Changes to a minibinder against a head-tail adaptor protein

The target was a head-tail adaptor protein from Alphaproteobacteria.

Target sequence: MSGLLGGDLQEVFGSVFAPLLLDATITKVTLTDDGYGGFTETEQTAAAKGMVEAYSAYTRAQANIPSTDVKLIILQKDVAISPDLDSKITIRGQDYSIQAIEEDPAQAAWTIQGRPTNG

Starting binder: SNDEQKQKDLKDFLDFLKFMFRFVRSIVRQNNLDFDEFKKKMSEALEKVLKKIVKIADDLDDPDFTDQVVDEYKELAKDFEDYIDRYIKEQQ

The two are predicted to dock like this:
Amino acid sequence: MSGLLGGDLQEVFGSVFAPLLLDATITKVTLTDDGYGGFTETEQTAAAKGMVEAYSAYTRAQANIPSTDVKLIILQKDVAISPDLDSKITIRGQDYSIQAIEEDPAQAAWTIQGRPTNG
Amino acid sequence: SNDEQKQKDLKDFLDFLKFMFRFVRSIVRQNNLDFDEFKKKMSEALEKVLKKIVKIADDLDDPDFTDQVVDEYKELAKDFEDYIDRYIKEQQ
């Protein structure tokens, strides 16, 4: 979906906030037919900027969010791939599986419910 | 139609404004900001949003809708400035 203002808000939002956020990595898995009835997994990675935030107790209760999960907010500006529910986010050396992905109308960021893995 | 797209765009601008002010409060709480630089950048971004809203409203010839968007921006900005003032004073 095309962003509001043809991407102007994504660009400005990203420019203002990227210097204040953490380095993040998006790892996306793609399945390719192997020619034998199965699939080969291919990983793509992209650099991004983001932050880790706790959910409030009110939000956890209202949305039934497990205590393990955190809010990951990832800027879309200059990110080469779009995450999906099978993707992984890495911030501060912690890997997160994606439980939910939302985005604002201007596509300035993804707001992700992240669950720590290998922890 | 062109009018439906413009009204969708204006609604999306309002929703984006609400998202942006919520996002900014989260950043303030994490104390990772140069507040002067941040306020300057947010003012520039909001100015671009307002310019686009005015252009769309001019094409719709709907000044009441334009006034509503501007009023919502002013409310969110006032709420944000009040939040920032309180937060900074509590830090001192």

All structures and binding calls here came from prediction, and none was measured.

The first mutant was F16G+F23Q, both in binder helix 1. F16 had rested on target L9, F13 and A106, and F23 on target F13, F17, L21, M51 and I73. In this mutant, the predicted interaction with the target was greatly weakened. The binder shifted, G16 only grazed the target, and Q23 hydrogen-bonded to target K71. One polar bond was probably poor compensation for so much hydrophobic contact.

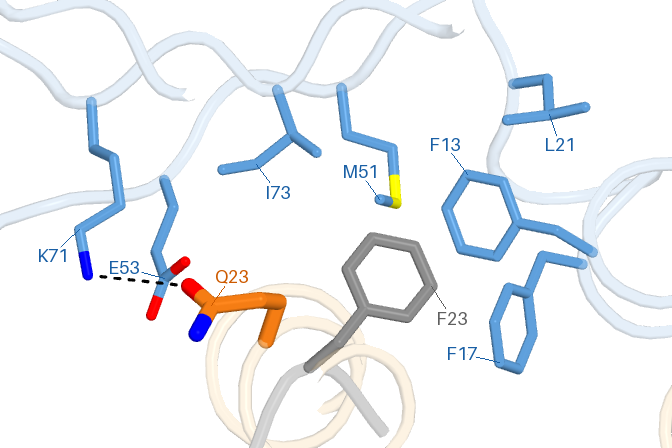
F23Q near target F13, F17, M51 and K71, with the old side chain gray, the new one orange and target residues blue. Only one of the repeated predictions is pictured each time, with dashes for its possible hydrogen bonds; the discussion ignores those that don't recur across predictions.

F19K+M20V+S26Y+I27F also altered helix 1. On the target, F19 had touched F13, D104 and A109; M20 had touched F13; S26 had met M51 and hydrogen-bonded to E53; and I27 had lain against F17, L21 and M51. Predicted binding worsened sharply. No reliable complex emerged, so no single change could be blamed.

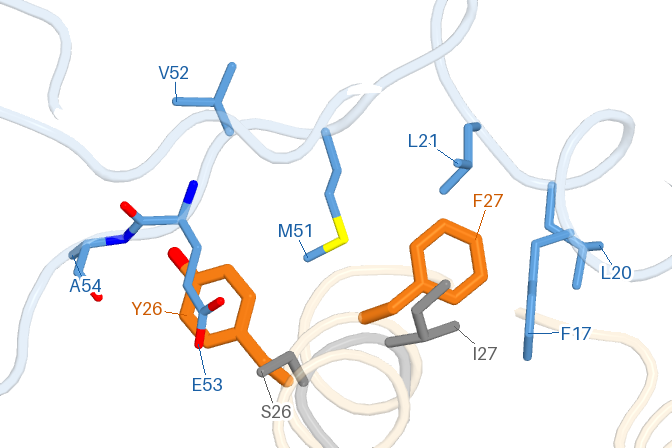
I27F and S26Y laid onto the parent's pose, near target F17, L21, M51 and E53.

I27E+L33I replaced I27, on that hydrophobic patch, and loop residue L33, which touched target L20. The binder was predicted to hold the target much less firmly. The pose moved, and both new side chains met only L20. A carboxylate probably suited the oily patch poorly, since burying a charge is costly.

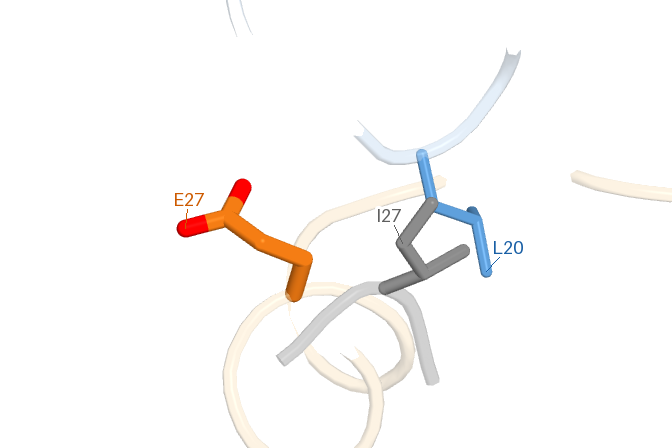
I27E beside target L20, with the parent laid onto the new pose.

F23Y+K52R added a hydroxyl to the ring lying between target F13, F17, L21, M51 and I73, and replaced a helix 2 lysine that touched target L5. The modelled interaction was far weaker. In a shifted pose, Y23 kept L21 and M51 and hydrogen-bonded to the target's V52 backbone, while R52 formed a salt bridge with target D8. The hydroxyl may have drawn the ring away from the target's phenylalanines.

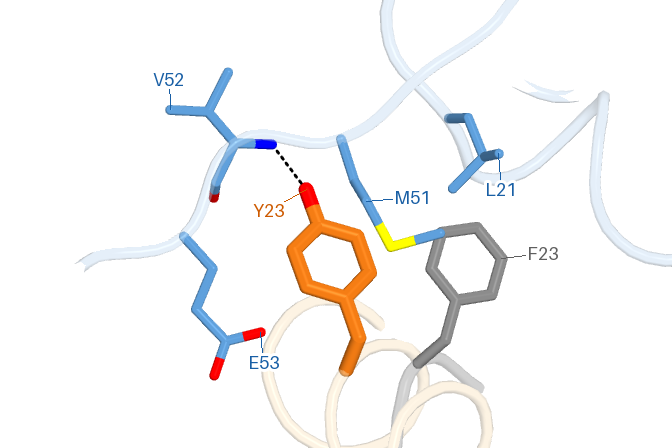
F23Y near target L21, M51 and V52, with the parent laid onto the new pose.

In F16Y+M20I+Q30Y+F38Q, the old F16 and M20 had shared target F13, Q30 had hydrogen-bonded to the target's V52 backbone, and F38 in helix 2 had touched target F17. Expected binding fell steeply. The binder could not be placed with confidence, perhaps because two hydrophobic contacts became more polar at once.

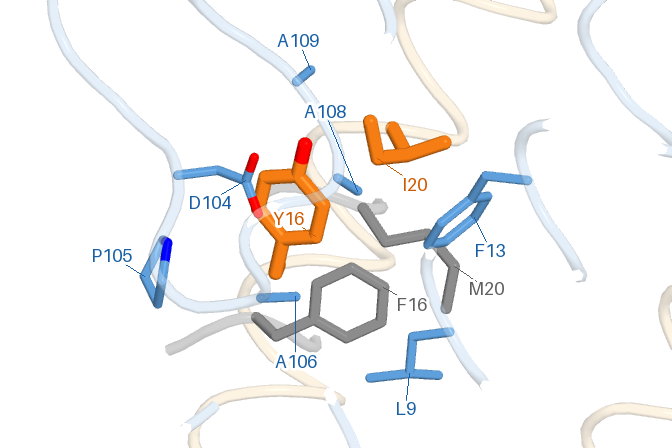
F16Y and M20I near target L9, F13 and A106.

F13Y+D15V+F16Y+K52H centred on the target's N-terminal region. Binder F13 had touched target L4, L5 and L9, with F16 also on L9, K52 on L5 and D15 on P105. The predicted hold on the target was much looser. Again there was no dependable pose. Two added hydroxyls may have been unwelcome among the leucines.

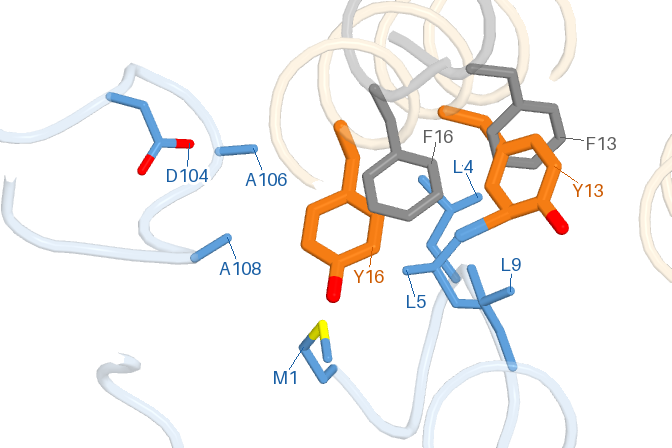
F16Y and F13Y near target L4, L5, L9 and A106.

F19L+M20T+Q30N+M42I shortened two residues touching target F13 and the glutamine bonded to the target backbone; M42 in helix 2 had no consistent contact. The computed interaction was severely weakened. With no trustworthy arrangement of the two proteins, there were no contacts to explain why.

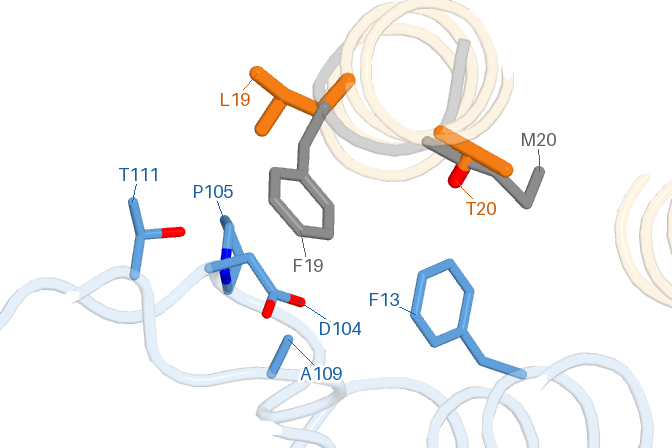
F19L and M20T near target F13, D104 and A109.

I27V+Y87M trimmed a carbon from the isoleucine on target F17, L21 and M51, and replaced a helix 3 tyrosine that had no lasting target contact. Predicted binding improved, and this mutant became the parent. V27 sat on target F17 and L20, binder M20 gained F17, and M87 stayed out of the interface. A smaller hydrophobic residue may have let helix 1 settle better, although an indirect effect of Y87M was not excluded.

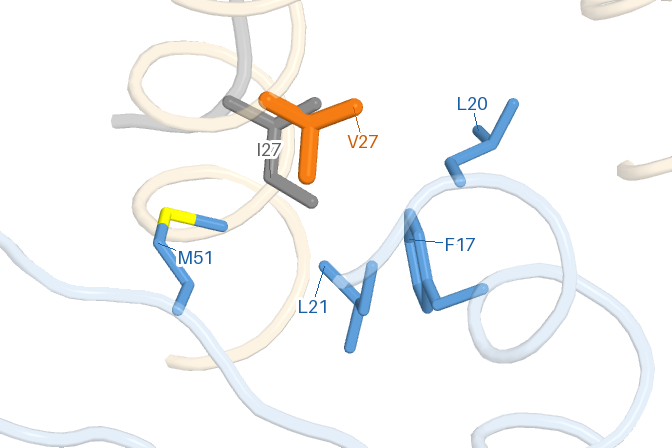
I27V among target F17, L20, L21 and M51.

F19E+L33M replaced the ring on target F13, D104 and A109 and the loop leucine on target L20. The binder was expected to hold the target far less firmly. M33 kept L20, but the pose shifted, and E19 paired with target K71 while lying close to the like-charged target E53. Losing the ring and adding repulsion probably outweighed the salt bridge.

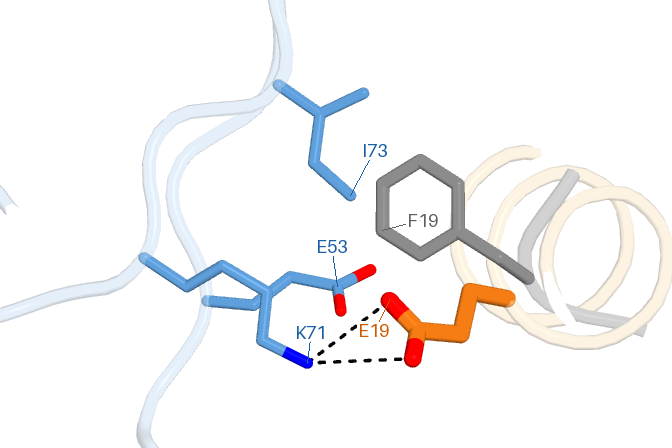
F19E near target E53, K71 and I73, with the parent laid onto the new pose.

K52M+I53L changed neighbours in helix 2. In this parent, K52 formed a salt bridge with target D8 and I53 touched target L5. The predicted interaction was essentially preserved, and the parent was kept. M52 lay along target L5, D8 and L9, while L53 lost steady contact. New hydrophobic packing may have roughly balanced the losses.

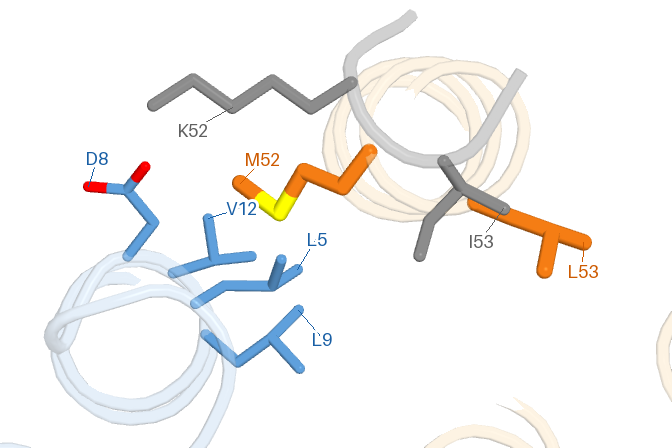
K52M and I53L near target L5, D8, L9 and V12.

F13L+A45L shrank a helix 1 residue on target L9 and enlarged a helix 2 residue on target V12. Modelled binding improved, and both changes passed into the new parent. L13 met target L4, L45 reached target F13 as well as V12, and binder K41, K48 and K52 gained packing along the same target helix. Leucine plausibly filled space that alanine had left empty, though neither change was tried alone.

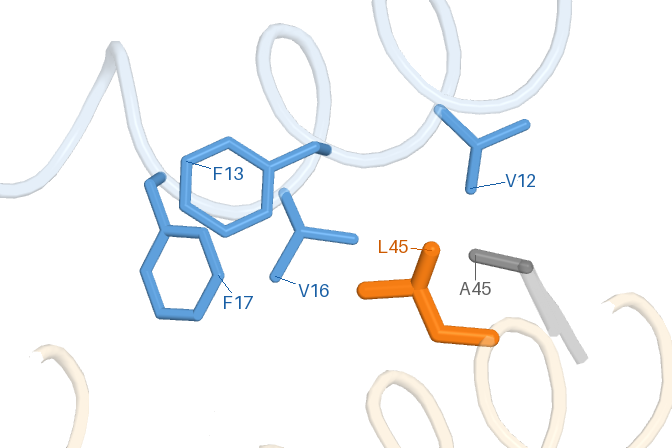
A45L near target V12, F13 and V16, with the previous parent laid onto the new pose.

D12E+F38Y+K41Q+K48E came next. On the target, D12 had touched L4 and P105, F38 had touched F17, K41 had touched V16, and K48 had packed against L9 and V12 while pairing with D8. The binder was predicted to hold the target less firmly. E12 met L5 and P105, Y38 traded F17 for V16 and L20, and Q41 kept V16. E48 now put a negative charge beside D8, the likeliest source of the decline.

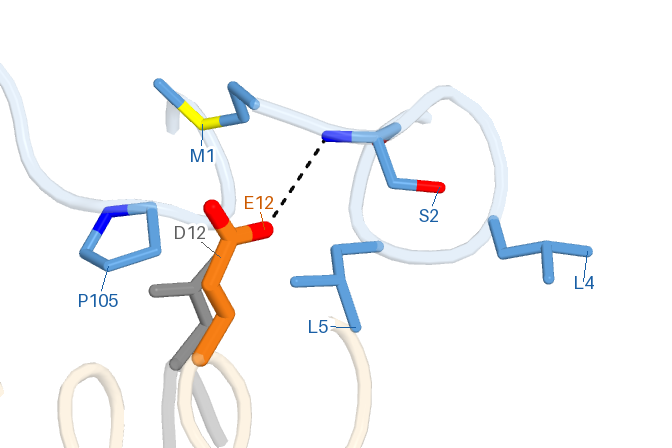
D12E near target L4, L5 and P105.

F19L+R29E replaced the ring on target F13, D104 and A109 and the arginine paired with target E53. The computed interaction was much weaker. L19 retained only D104, E29 had no stable partner, and binder Q30 lost its hydrogen bond to the target backbone. Leucine apparently could not span the ring's site, and the charge reversal probably added to the cost.

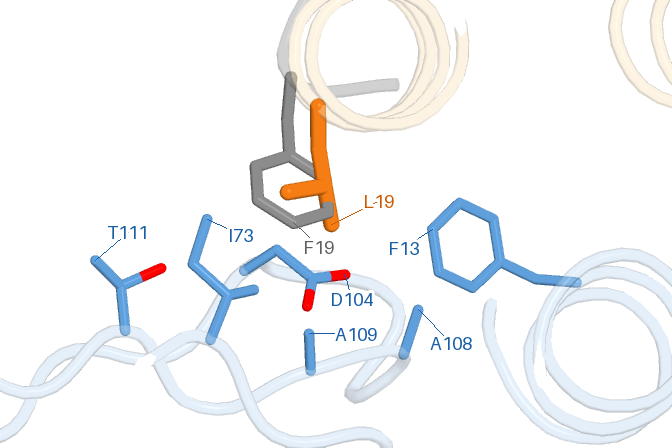
F19L near target F13, D104 and A109.

In F23H+V24F+K41I+E44H, the old F23 had filled the patch around target F13, F17 and M51, V24 had touched target F17, K41 had touched target V16, and E44 had no regular contact. Predicted binding worsened greatly. H23 hydrogen-bonded to target E53, F24 spread over target F13, F17 and L21, I41 only brushed V16, and H44 stayed clear. The binder shifted and its F19 lost target F13 and D104, perhaps because position 23 again sought a polar partner while the bulkier F24 crowded in.

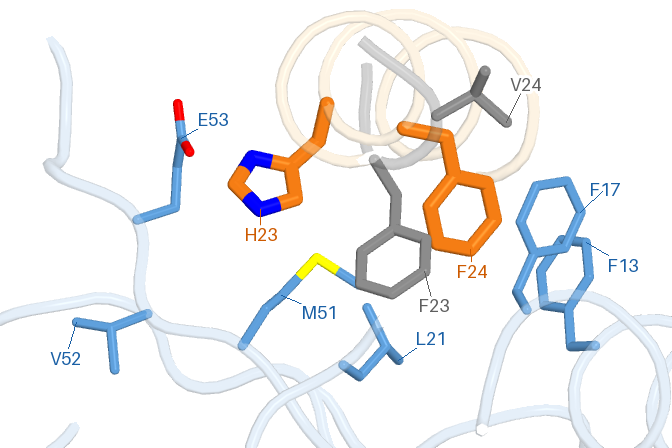
F23H and V24F near target F13, F17, M51 and E53, with the parent laid onto the new pose.

D9E+M42I changed a helix 1 aspartate that grazed target G3 and L4, and a methionine that by now touched target F17. The binder was predicted to hold the target about as firmly, and the parent stayed. E9 packed against L4 and I42 kept F17, though binder V27 lost it. These similar side chains seemed to do much the same work.

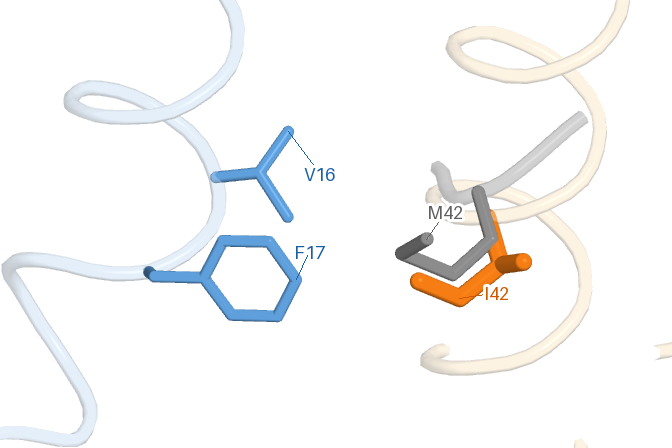
M42I beside target V16 and F17.

D9E+M20T+F23V+E81Y changed that same aspartate, M20 on target F13, F23 on target F13, F17, L21, M51 and I73, and a helix 3 glutamate with no steady target contact. The predicted interaction was strengthened, and all four changes were kept. T20 and V23 each packed against target F13 and F17, and binder F38 gained target V16. E9 only skimmed the target, and Y81 made no lasting contact. Since valine succeeded where glutamine, tyrosine and histidine had not, position 23 seemed to need nonpolar character more than size. M20T had also appeared in a much poorer mutant, so its own contribution remained uncertain.

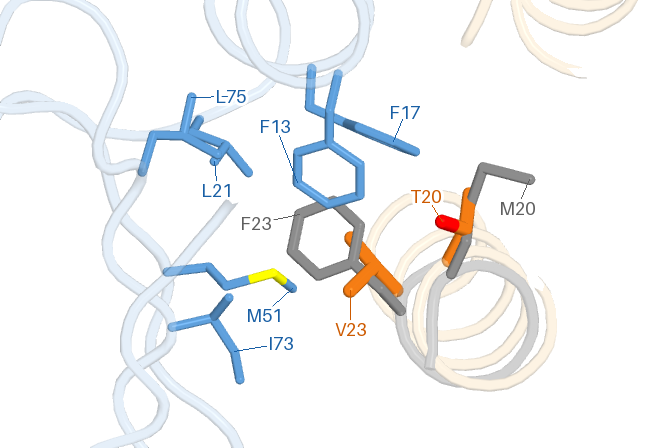
F23V and M20T near target F13, F17, L21 and M51.

This last mutant was the best overall, with a confidently modelled interface and predicted binding far better than that of the starting binder. It carried D9E+F13L+M20T+F23V+I27V+A45L+E81Y+Y87M.

Final binder: SNDEQKQKELKDLLDFLKFTFRVVRSVVRQNNLDFDEFKKKMSELLEKVLKKIVKIADDLDDPDFTDQVVDEYKELAKDFYDYIDRMIKEQQ

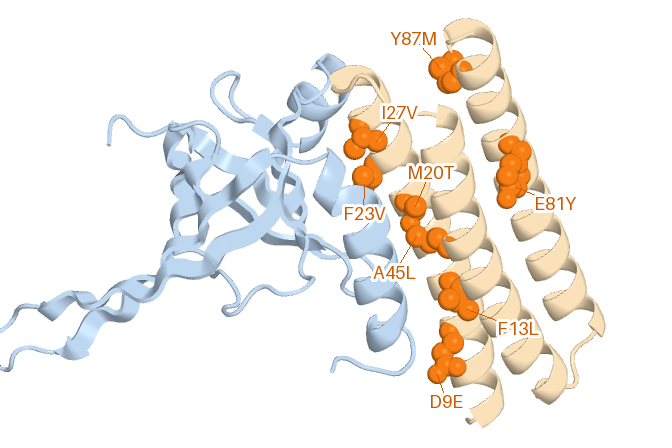
The final complex, with the target pale blue, the binder pale orange and side chains that differ from the start as orange spheres.

The predictions favored hydrophobic cover of the target helix bearing L9, V12, F13, V16 and F17. In binder helix 1, that meant phenylalanines at 16 and 19, bridging target F13 and the target's D104 to A109 stretch, with leucine at 13 and compact residues at 20, 23, 24 and 27. Helix 2 contributed F38, methionine or isoleucine at 42, and L45. At the edges, the models favored binder K48 beside target D8, S26 and R29 beside target E53, and Q30 on the target's V52 backbone, while position 52 accepted lysine or methionine.

The predictions disfavored replacing binder F16 or F19, putting polar groups at 23, putting a charge or a ring at 27, and placing acidic residues near target D8 or E53. Because every mutant combined changes, these preferences remained inferences, but new hydrogen bonds and salt bridges repeatedly failed to make up for disturbed hydrophobic packing.